# Side-chain changes in a nanobody against a ribonuclease P protein

The target was the protein component of ribonuclease P from Rikenellaceae, and the binder was a nanobody of 118 residues. Every structure and binding outcome here was predicted, with no laboratory measurement behind it.

Target sequence: MSAHSLPRTERLRSLGAVRRLFESGESGFIFPFRYVWFAEPDTEQSVEVLFSVPKKFHKRANKRNLVRRRTKEAYRLQKQILHDGRPVNLDLALIYSSKETLPYKTVANAVRRILESVVEHL

Starting nanobody: EVQLVESGGRLVRTGGSLRLSCAASGSNASIRNWGWFRQAPGKEREVVALIFGYNGGEWHADFVKGRFTISRDNAKNTVYLQMNSLKPEDTAVYYCAAKQKLSRAAYWGQGTQVTVSS

Co-folded model of the target and the binder:
Amino acid sequence: MSAHSLPRTERLRSLGAVRRLFESGESGFIFPFRYVWFAEPDTEQSVEVLFSVPKKFHKRANKRNLVRRRTKEAYRLQKQILHDGRPVNLDLALIYSSKETLPYKTVANAVRRILESVVEHL
Amino acid sequence: EVQLVESGGRLVRTGGSLRLSCAASGSNASIRNWGWFRQAPGKEREVVALIFGYNGGEWHADFVKGRFTISRDNAKNTVYLQMNSLKPEDTAVYYCAAKQKLSRAAYWGQGTQVTVSS
């Protein structure tokens, strides 16, 4: 599996991961994202990520899909920040929280900073 | 202590629409996360839709995406589930769940029955 792929297992949210985020996730904010994350020890590393673009910020579906695609691409190209072999299960939600359709560079920089912040707290 | 009351479940025809509501009451603080879950007879409970945080952050399970929409009204301390294009497979008891930031566990409602006829 290439370092930049985003396989379905990393994008497909398990019910357990979604419940852990719902019940126990910690929140942070790095413009334009709110993010929620939860980590627990394991024998090997796993990472599950979900992407949300609330209707409150973008009422048109095509705009939400554009933002979602930009966010997914930014994550895919930088996910190696998280995949360093640490023995943890990490659940992460990236929640776009701006009414503007921000340029890719702005999105990518924010995603990088979120991933680095999460790693620092592991 | 938070008490959750679901309402709006009923019998509807295939292709119909229905809006579920769940209001939180009690002495206390804002609900941070809201959720809708469902359980059909003989099946395990499954997640339908969630809201992470006070200002949106919606997530919907793939089997309802495009048909169901979760939303919240903070002034009324209420979560909604708008269900469109209903199918017989959507027949279930629907439960709301709420998580406050500092509570140890989520609170659960008693459920509301949705039945979708052919």
């Amino acid at each position: 599996m290439s370092a930049h792929s985003l396989p379905r297992t990393e994008r497909l949210r398990s019910l357990g991961a979604v419940r852990r985020l719902f019940e126990s996730g910690e929140s942070g904010f790095i413009f334009p994202f709110r993010y929620v994350w939860f980590a627990e020890p394991d024998t090997e590393q796993s990472v599950e990520v979900l992407f949300s673009v609330p209707k409150k910020f973008h009422k048109r579906a095509n705009k939400r899909n554009l933002v979602r695609r930009r966010t997914k691409e930014a994550y895919r190209l930088q996910k190696q920040i998280l995949h360093d072999g640490r023995p943890v299960n990490l659940d992460l939600a990236l929640i776009y929280s701006s009414k503007e359709t921000l340029p890719y560079k702005t999105v990518a920089n924010a995603v990088r900073r979120i991933l680095e912040s999460v790693v620092e707290h592991l | 202590e938070v008490q959750l009351v679901e309402s709006g479940g009923r019998l509807v025809r295939t292709g119909g629409s229905l809006r579920l509501s769940c209001a939180a009451s009690g002495s206390n603080a804002s609900i941070r996360n809201w959720g809708w879950f469902r359980q059909a007879p003989g099946k395990e409970r499954e997640v339908v839709a969630l809201i992470f945080g006070y200002n949106g952050g919606e997530w919907h399970a793939d089997f309802v995406k495009g048909r169901f929409t979760i939303s919240r009204d903070n002034a009324k301390n209420t979560v909604y589930l708008q269900m469109n294009s209903l199918k017989p497979e959507d027949t279930a008891v629907y439960y709301c769940a709420a998580k406050q930031k500092l509570s140890r566990a989520a609170y659960w409602g008693q459920g509301t029955q949705v039945t979708v006829s052919s």

Residues are numbered sequentially along each chain, not by an antibody scheme. In the starting model, five nanobody residues gathered around the target's Phe22: Asn33 of CDR1, Leu50 and Phe52 of CDR2, and Ala97 and Lys99 of CDR3. The framework's Phe37 and Val47 rested on the target's helical Arg19 and Leu15, respectively. Further along CDR2, Asn55 hydrogen-bonded to the target's Lys56, Glu58 met its Ser52, Pro54 and Lys55, and Trp59 lay against its Val18 and Leu50. This design was the first running best.

Variant 1. Asn33Ala, Gly57Ala and Lys99Arg together made the nanobody far less likely to bind, by the model. Asn33 and Lys99 had hydrogen-bonded to the target's backbone at Phe22 and Glu23, respectively, while Gly57 had only grazed the surface. The variant could not be placed reliably, and the loss could not be assigned to any one change.

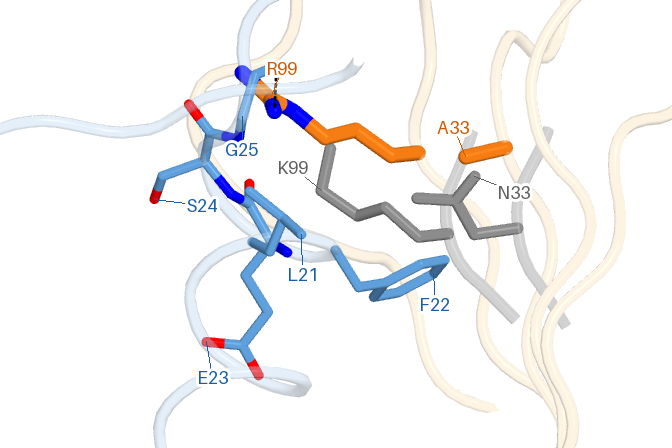
Lys99Arg and Asn33Ala near the target's Phe22 and Glu23, with old side chains gray, new ones orange and target residues blue. Only one of the repeated predictions is pictured each time, with dashes for its possible hydrogen bonds; the discussion ignores those that don't recur across predictions.

Variant 2. With Asn55Pro, Gly57Val and Ala98Val, predicted binding became much less likely. Proline cannot reproduce the side-chain hydrogen bonding of Asn55, which had reached the target's Lys56, and the valines added branched bulk where contact had been faint. Either could have mattered, but no dependable complex emerged to show it.

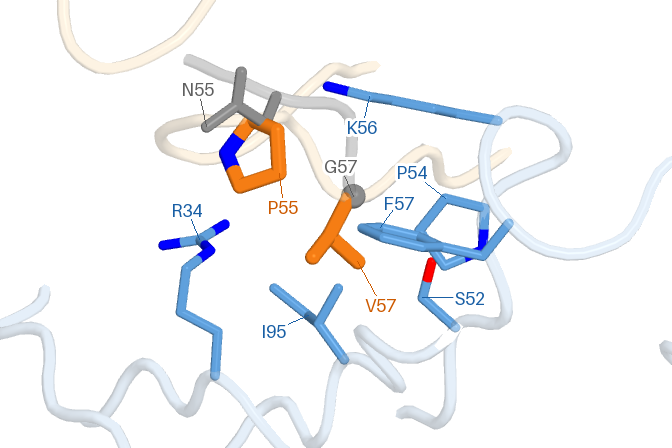
Gly57Val and Asn55Pro, overlaid on the earlier pose, near the target's Pro54, Lys56 and Ile95.

Variant 3. Lys99Arg alone was less likely to bind than the running best, by the model. Lysine had lain against the target's Phe22 and Glu23 and bonded to the latter's backbone, whereas arginine's placement was uncertain. Since both are positive, the site probably depended on lysine's slender shape or bonding geometry.

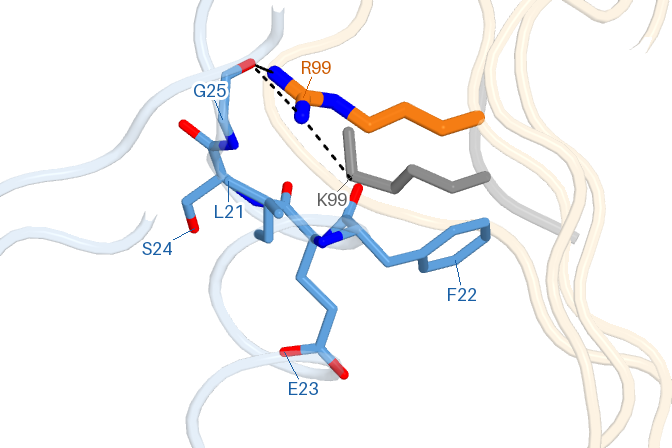
Lys99Arg beside the target's Phe22, Glu23 and Ser24.

Variant 4. The model judged Gly57Ala less likely to bind. Glycine had brushed the target's Ser52, Pro54 and Ile95, and alanine settled against its Arg34 and Ile95. The nanobody's Phe52 reached the target's Val36, and Asn55 gained a backbone hydrogen bond to the target's Lys56, but Trp59 left the target's Leu50. The added methyl may have shifted CDR2 at a cost that the new contacts did not repay.

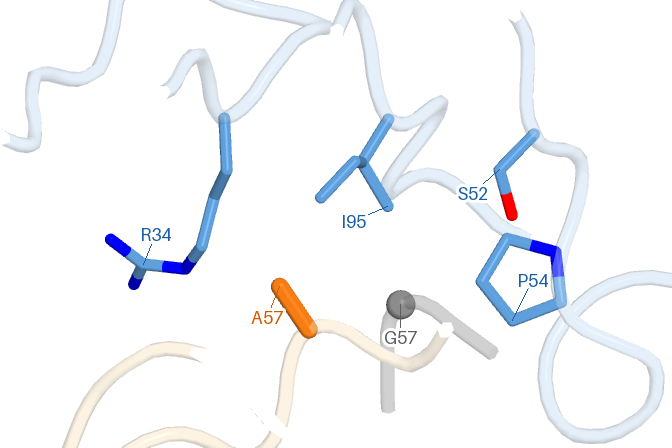
Gly57Ala among the target's Arg34, Ser52, Pro54 and Ile95.

Variant 5. Leu50Ile, Phe52Ser and Gly53Ser, all in CDR2, left binding far less likely in the model. Leu50 had covered the target's Val18 and Phe22, and Phe52 its Leu21 and Phe22. No trustworthy arrangement was found. Trading an aromatic ring for a small polar group plausibly uncovered this hydrophobic patch, although that change was not isolated.

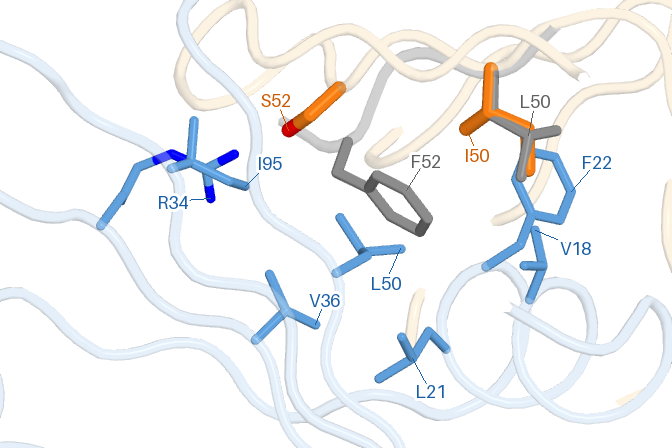
Leu50Ile and Phe52Ser, superposed on the earlier pose, by the target's Val18, Leu21 and Phe22.

Variant 6. Combining Arg32Phe, Leu50Gln and Ala98Met gave a design predicted to be much less likely to bind. Arg32 and Ala98 had made only marginal contact, while Leu50 had sat on the target's Val18 and Phe22. A polar amide would be expected to suit those nonpolar partners poorly, but with three changes and no reliable structure, the cause stayed open.

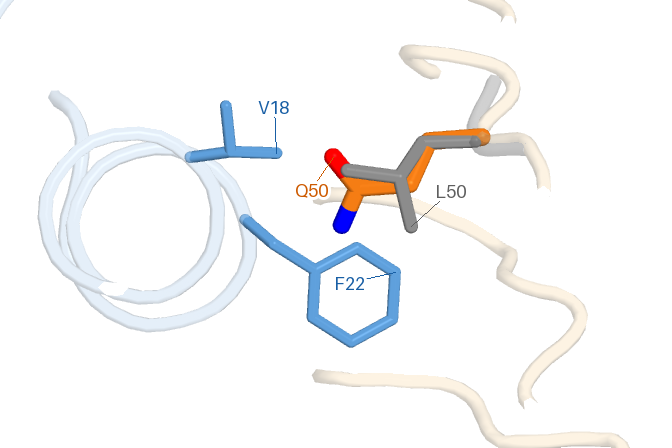
Leu50Gln, placed on the earlier pose, facing the target's Val18 and Phe22.

Variant 7. Lys99Tyr made binding far less likely, by the model. A rigid, neutral ring replaced the flexible, charged chain that had reached the backbone of the target's Glu23. The new contacts could not be established, but the larger loss than with arginine fitted tyrosine's greater departure from lysine.

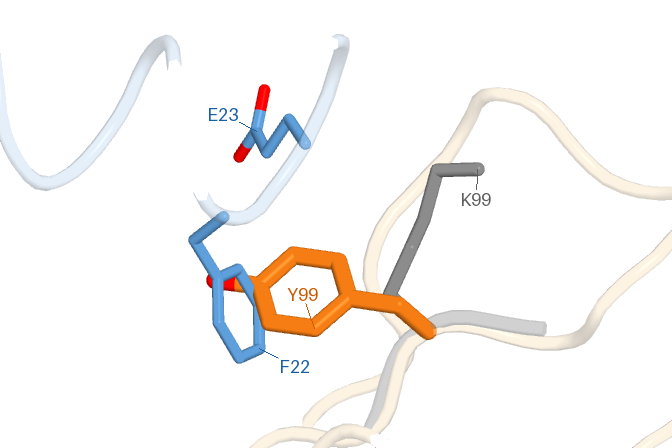
Lys99Tyr, overlaid on the earlier pose, next to the target's Phe22 and Glu23.

Variant 8. After Leu50Met, the model rated the nanobody far less likely to bind. Leucine's contacts with the target's Val18 and Phe22 gave way to an uncertain placement. Methionine is also hydrophobic, but it is unbranched and more flexible, which suggested that this patch needed leucine's shape as well as its greasiness.

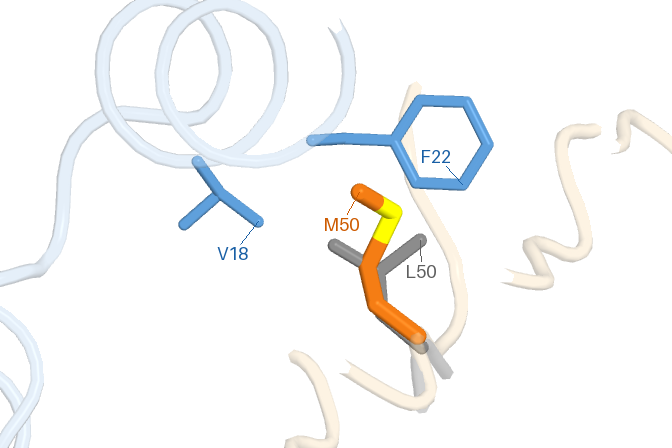
Leu50Met with the target's Val18 and Phe22.

Variant 9. On its own, Asn33Ala was much less likely to bind, according to the model. Asparagine had both leaned on the target's Phe22 and hydrogen-bonded to its backbone. Alanine has no amide for that bond, and the absence of a well-defined complex suggested that an anchor had been removed.

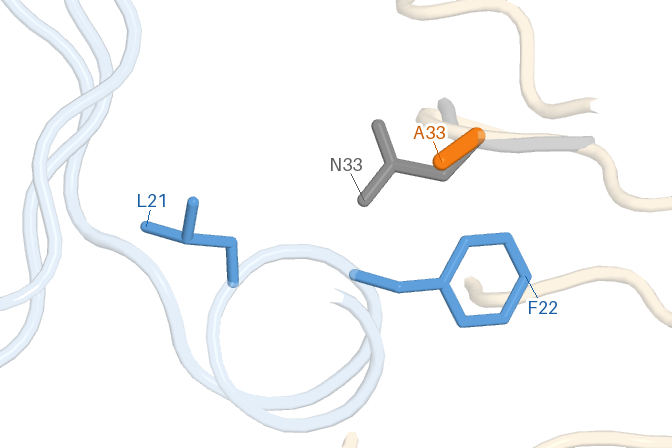
Asn33Ala, superposed on the earlier pose, near the target's Leu21 and Phe22.

Variant 10. Binding became far less likely in the model with Ala106Asp in CDR3. Alanine had only skimmed the target's Phe22 and Glu23. Aspartate could not be located with confidence, but a negative charge would plausibly be unwelcome beside an aromatic ring and another acid. The starting design remained the running best.

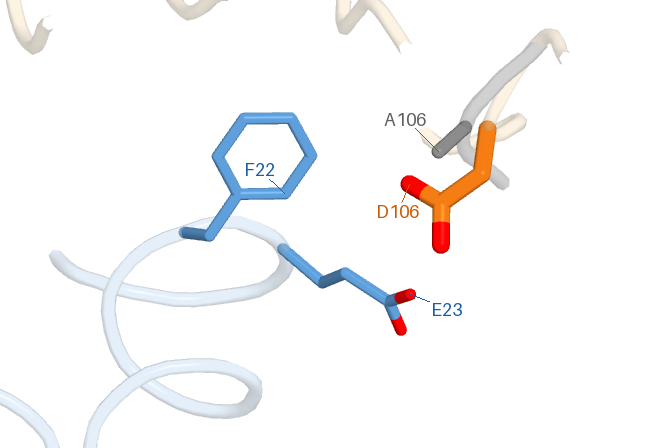
Ala106Asp, placed on the earlier pose, beside the target's Phe22 and Glu23.

Variant 11. Arg32Tyr in CDR1 made the nanobody more likely to bind, by the model. Arginine had hardly reached the target's Gly25 and Ser27, whereas tyrosine hydrogen-bonded to Arg34 on a target strand. The nanobody's Phe37 lost its contact with the target's Arg19. Exchanging a positive charge for a neutral hydrogen-bonding group may have suited this basic region. Tyr32 was carried forward in the new running best.

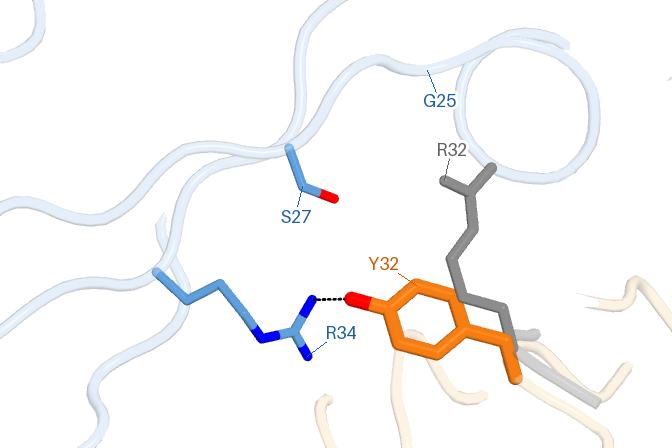
Arg32Tyr with the target's Gly25, Ser27 and Arg34.

Variant 12. Adding Asn55Leu, Gly56Lys and Gly57Arg made predicted binding far less likely. In the running best, Asn55 had touched and hydrogen-bonded to the target's Lys56, and the backbone of Gly56 had bonded to the target's Arg34. The variant had no credible placement. Two new positive charges near those basic residues probably caused repulsion, though lost glycine flexibility could also have contributed.

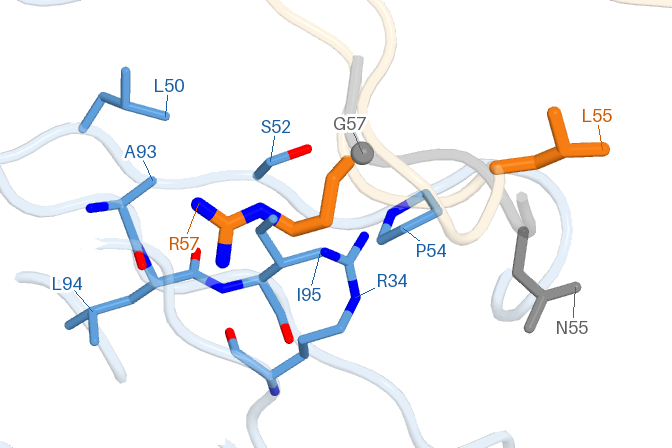
Gly57Arg and Asn55Leu, overlaid on the earlier pose, near the target's Arg34, Ser52 and Ile95.

Variant 13. Asn33Ala, this time alongside Tyr32, was far less likely to bind than the running best in the model. Alanine still touched the target's Phe22, but the hydrogen bond to that residue's backbone was gone, as was one from the nanobody's Phe52 backbone to the target's Arg34. With variant 9, this implied that packing alone was insufficient at position 33.

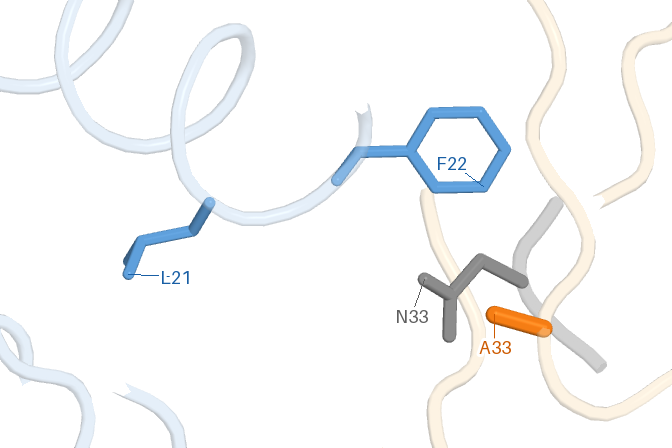
Asn33Ala next to the target's Leu21 and Phe22.

Variant 14. The model found the combination of Leu50Phe, Gly56Lys and Ala97Thr much less likely to bind. Leu50 and Ala97 had both adjoined the target's Phe22, so larger replacements may have crowded it. Lysine also brought positive charge where Gly56 had bonded to the target's Arg34. The structure was too uncertain to separate these explanations.

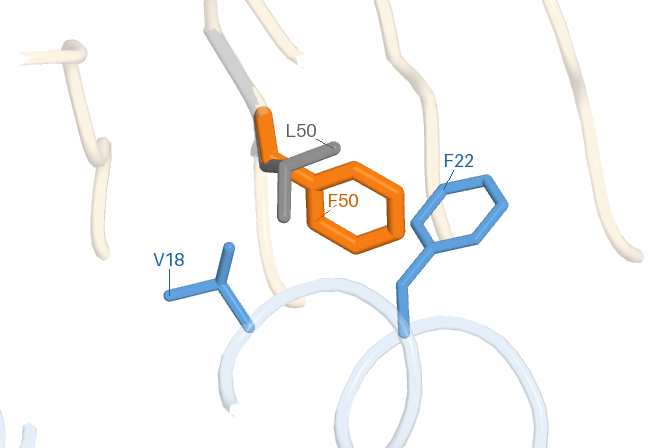
Leu50Phe, superposed on the earlier pose, by the target's Val18 and Phe22.

Variant 15. With Ala106Thr, the nanobody was more likely to bind, by the model. Alanine had grazed the target's Phe22, and threonine only grazed its Phe22 and Glu23. In the framework, Phe37 regained the target's Arg19 while Val47 lost contact with the target's Val18. These contacts did not clearly explain the gain. Thr106 joined Tyr32 in the running best.

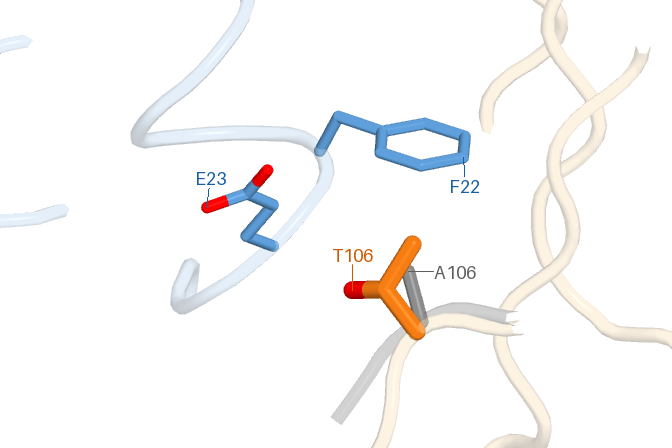
Ala106Thr near the target's Phe22 and Glu23.

Variant 16. Gly53Pro left the design far less likely to bind in the model. Glycine had scarcely met the target's Arg34, so little direct contact was at stake, yet no dependable complex remained. Proline restricts backbone angles and may have prevented CDR2 from taking the required shape.

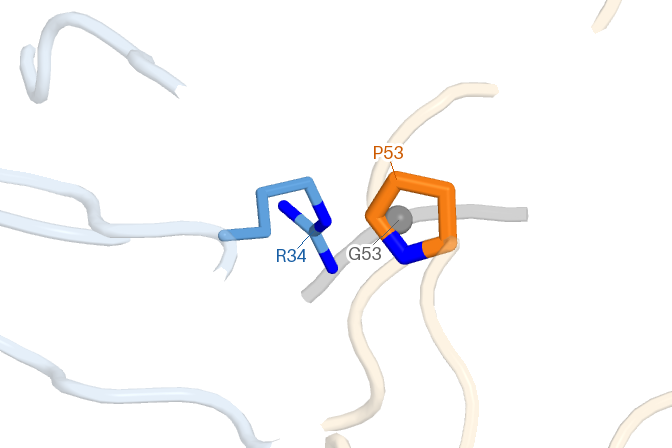
Gly53Pro, placed on the earlier pose, with the target's Arg34.

Variant 17. For Gly56Glu, the prediction was that binding was far less likely. Glycine's backbone hydrogen bond to the target's Arg34 was replaced by packing and a salt bridge with the same residue, and Val47 and Phe52 gained contacts with the target's Val18 and Val36, respectively. However, Phe52 lost its backbone bond to the target's Arg34, and Asn55 no longer lay against the target's Lys56 and Phe57. The salt bridge may have come at the expense of the surrounding loop's fit.

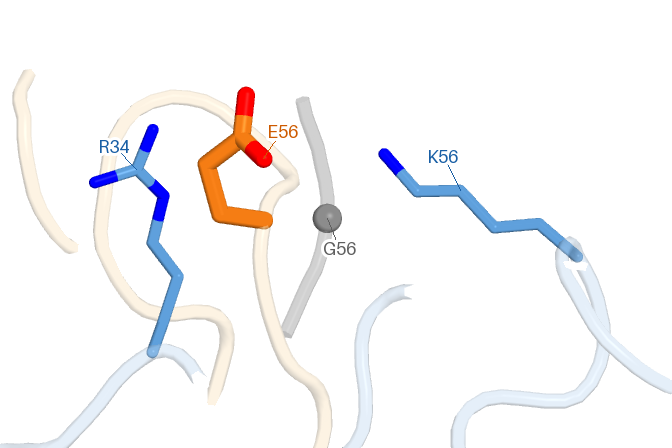
Gly56Glu by the target's Arg34 and Lys56, with the old binder overlaid on the new pose.

Variant 18. Tyr54Val, Asn55Glu and Lys99Arg together were much less likely to bind, by the model. Val54 brushed the target's Lys56, where tyrosine had made no steady contact. Glu55 kept the target's Phe57 but lost its Lys56 and formed no salt bridge. Arg99 bonded to the backbone of the target's Phe22 and Glu23 but stopped packing against Phe22. The backbone bonds from Phe52 and Gly56 to the target's Arg34 also disappeared. Lys99Arg, unfavorable alone, probably accounted for part of the loss.

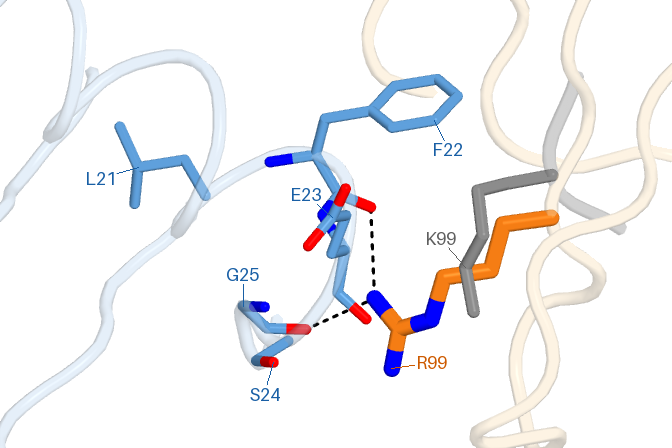
Lys99Arg alongside the target's Leu21, Phe22 and Glu23.

Variant 19. Trp34Tyr, Asn55Glu and Gly56Glu together made binding more likely, by the model. The nanobody's Tyr34, like the tryptophan, only skimmed the target's Phe22. Position 55 left the target's Lys56, forming a salt bridge with its Arg34 and lying against its Arg34, Phe57 and Ser97. Position 56 switched the other way, from the target's Arg34 to packing and a salt bridge with its Lys56. The Tyr54 backbone also bonded to that lysine, and Val47 reached the target's Arg19, although Phe52 lost its backbone bond to the target's Arg34. Each acid now had its own basic partner, which may explain the contrast with variants 17 and 18, but a contribution from Tyr34 could not be excluded. All three changes were kept.

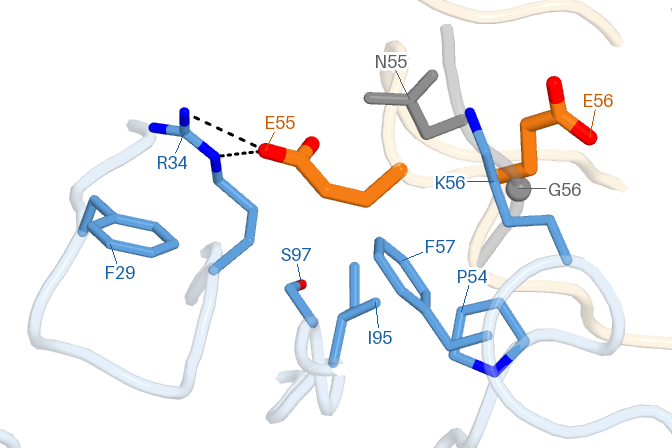
Asn55Glu and Gly56Glu among the target's Arg34, Lys56, Phe57 and Ser97.

Variant 19 was the best design overall, carrying Arg32Tyr, Trp34Tyr, Asn55Glu, Gly56Glu and Ala106Thr. By the model, it was far more likely to bind than the starting nanobody. In its confidently predicted interface, Tyr32 hydrogen-bonded to the target's Ser27 instead of Arg34, and Glu58 formed a salt bridge with the target's Lys55.

Final nanobody: EVQLVESGGRLVRTGGSLRLSCAASGSNASIYNYGWFRQAPGKEREVVALIFGYEEGEWHADFVKGRFTISRDNAKNTVYLQMNSLKPEDTAVYYCAAKQKLSRATYWGQGTQVTVSS

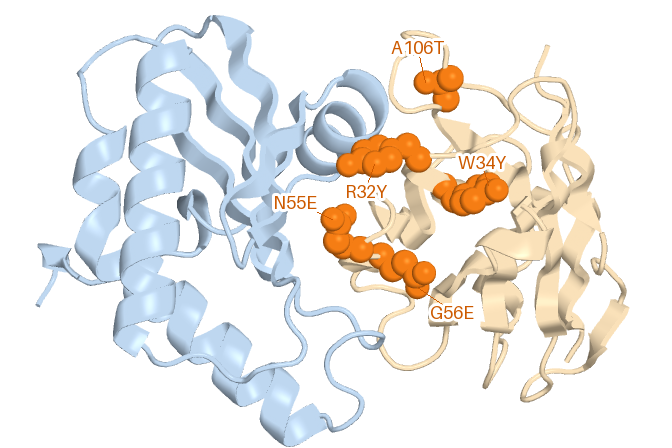
The whole final complex, with the target pale blue, the nanobody pale orange and side chains that differ from the start as orange spheres.

For this target, the predictions favored a closely fitted surround for its Phe22 and neighboring helical residues. On the nanobody, that meant a branched hydrophobic leucine at 50, a hydrogen-bonding asparagine at 33 and a slender lysine at 99. Even the conservative methionine at 50 and arginine at 99 were disfavored. Aromatic Phe52 and small Ala97 completed the site, though neither was changed alone, and Phe37, Val47 and Trp59 extended the packing.

Toward the target's basic Arg34, Lys55 and Lys56, the predictions favored an acidic CDR2, with glutamates at 55 and 56 introduced together, alongside Tyr34 and the existing Glu58. At the nanobody's edges they preferred neutral hydroxyl-bearing residues, tyrosine at 32 and threonine at 106. They argued against replacing its glycines at 53 and 57, placing aspartate at 106, introducing Glu56 alone and, on the evidence of combined changes only, adding positive charge to CDR2.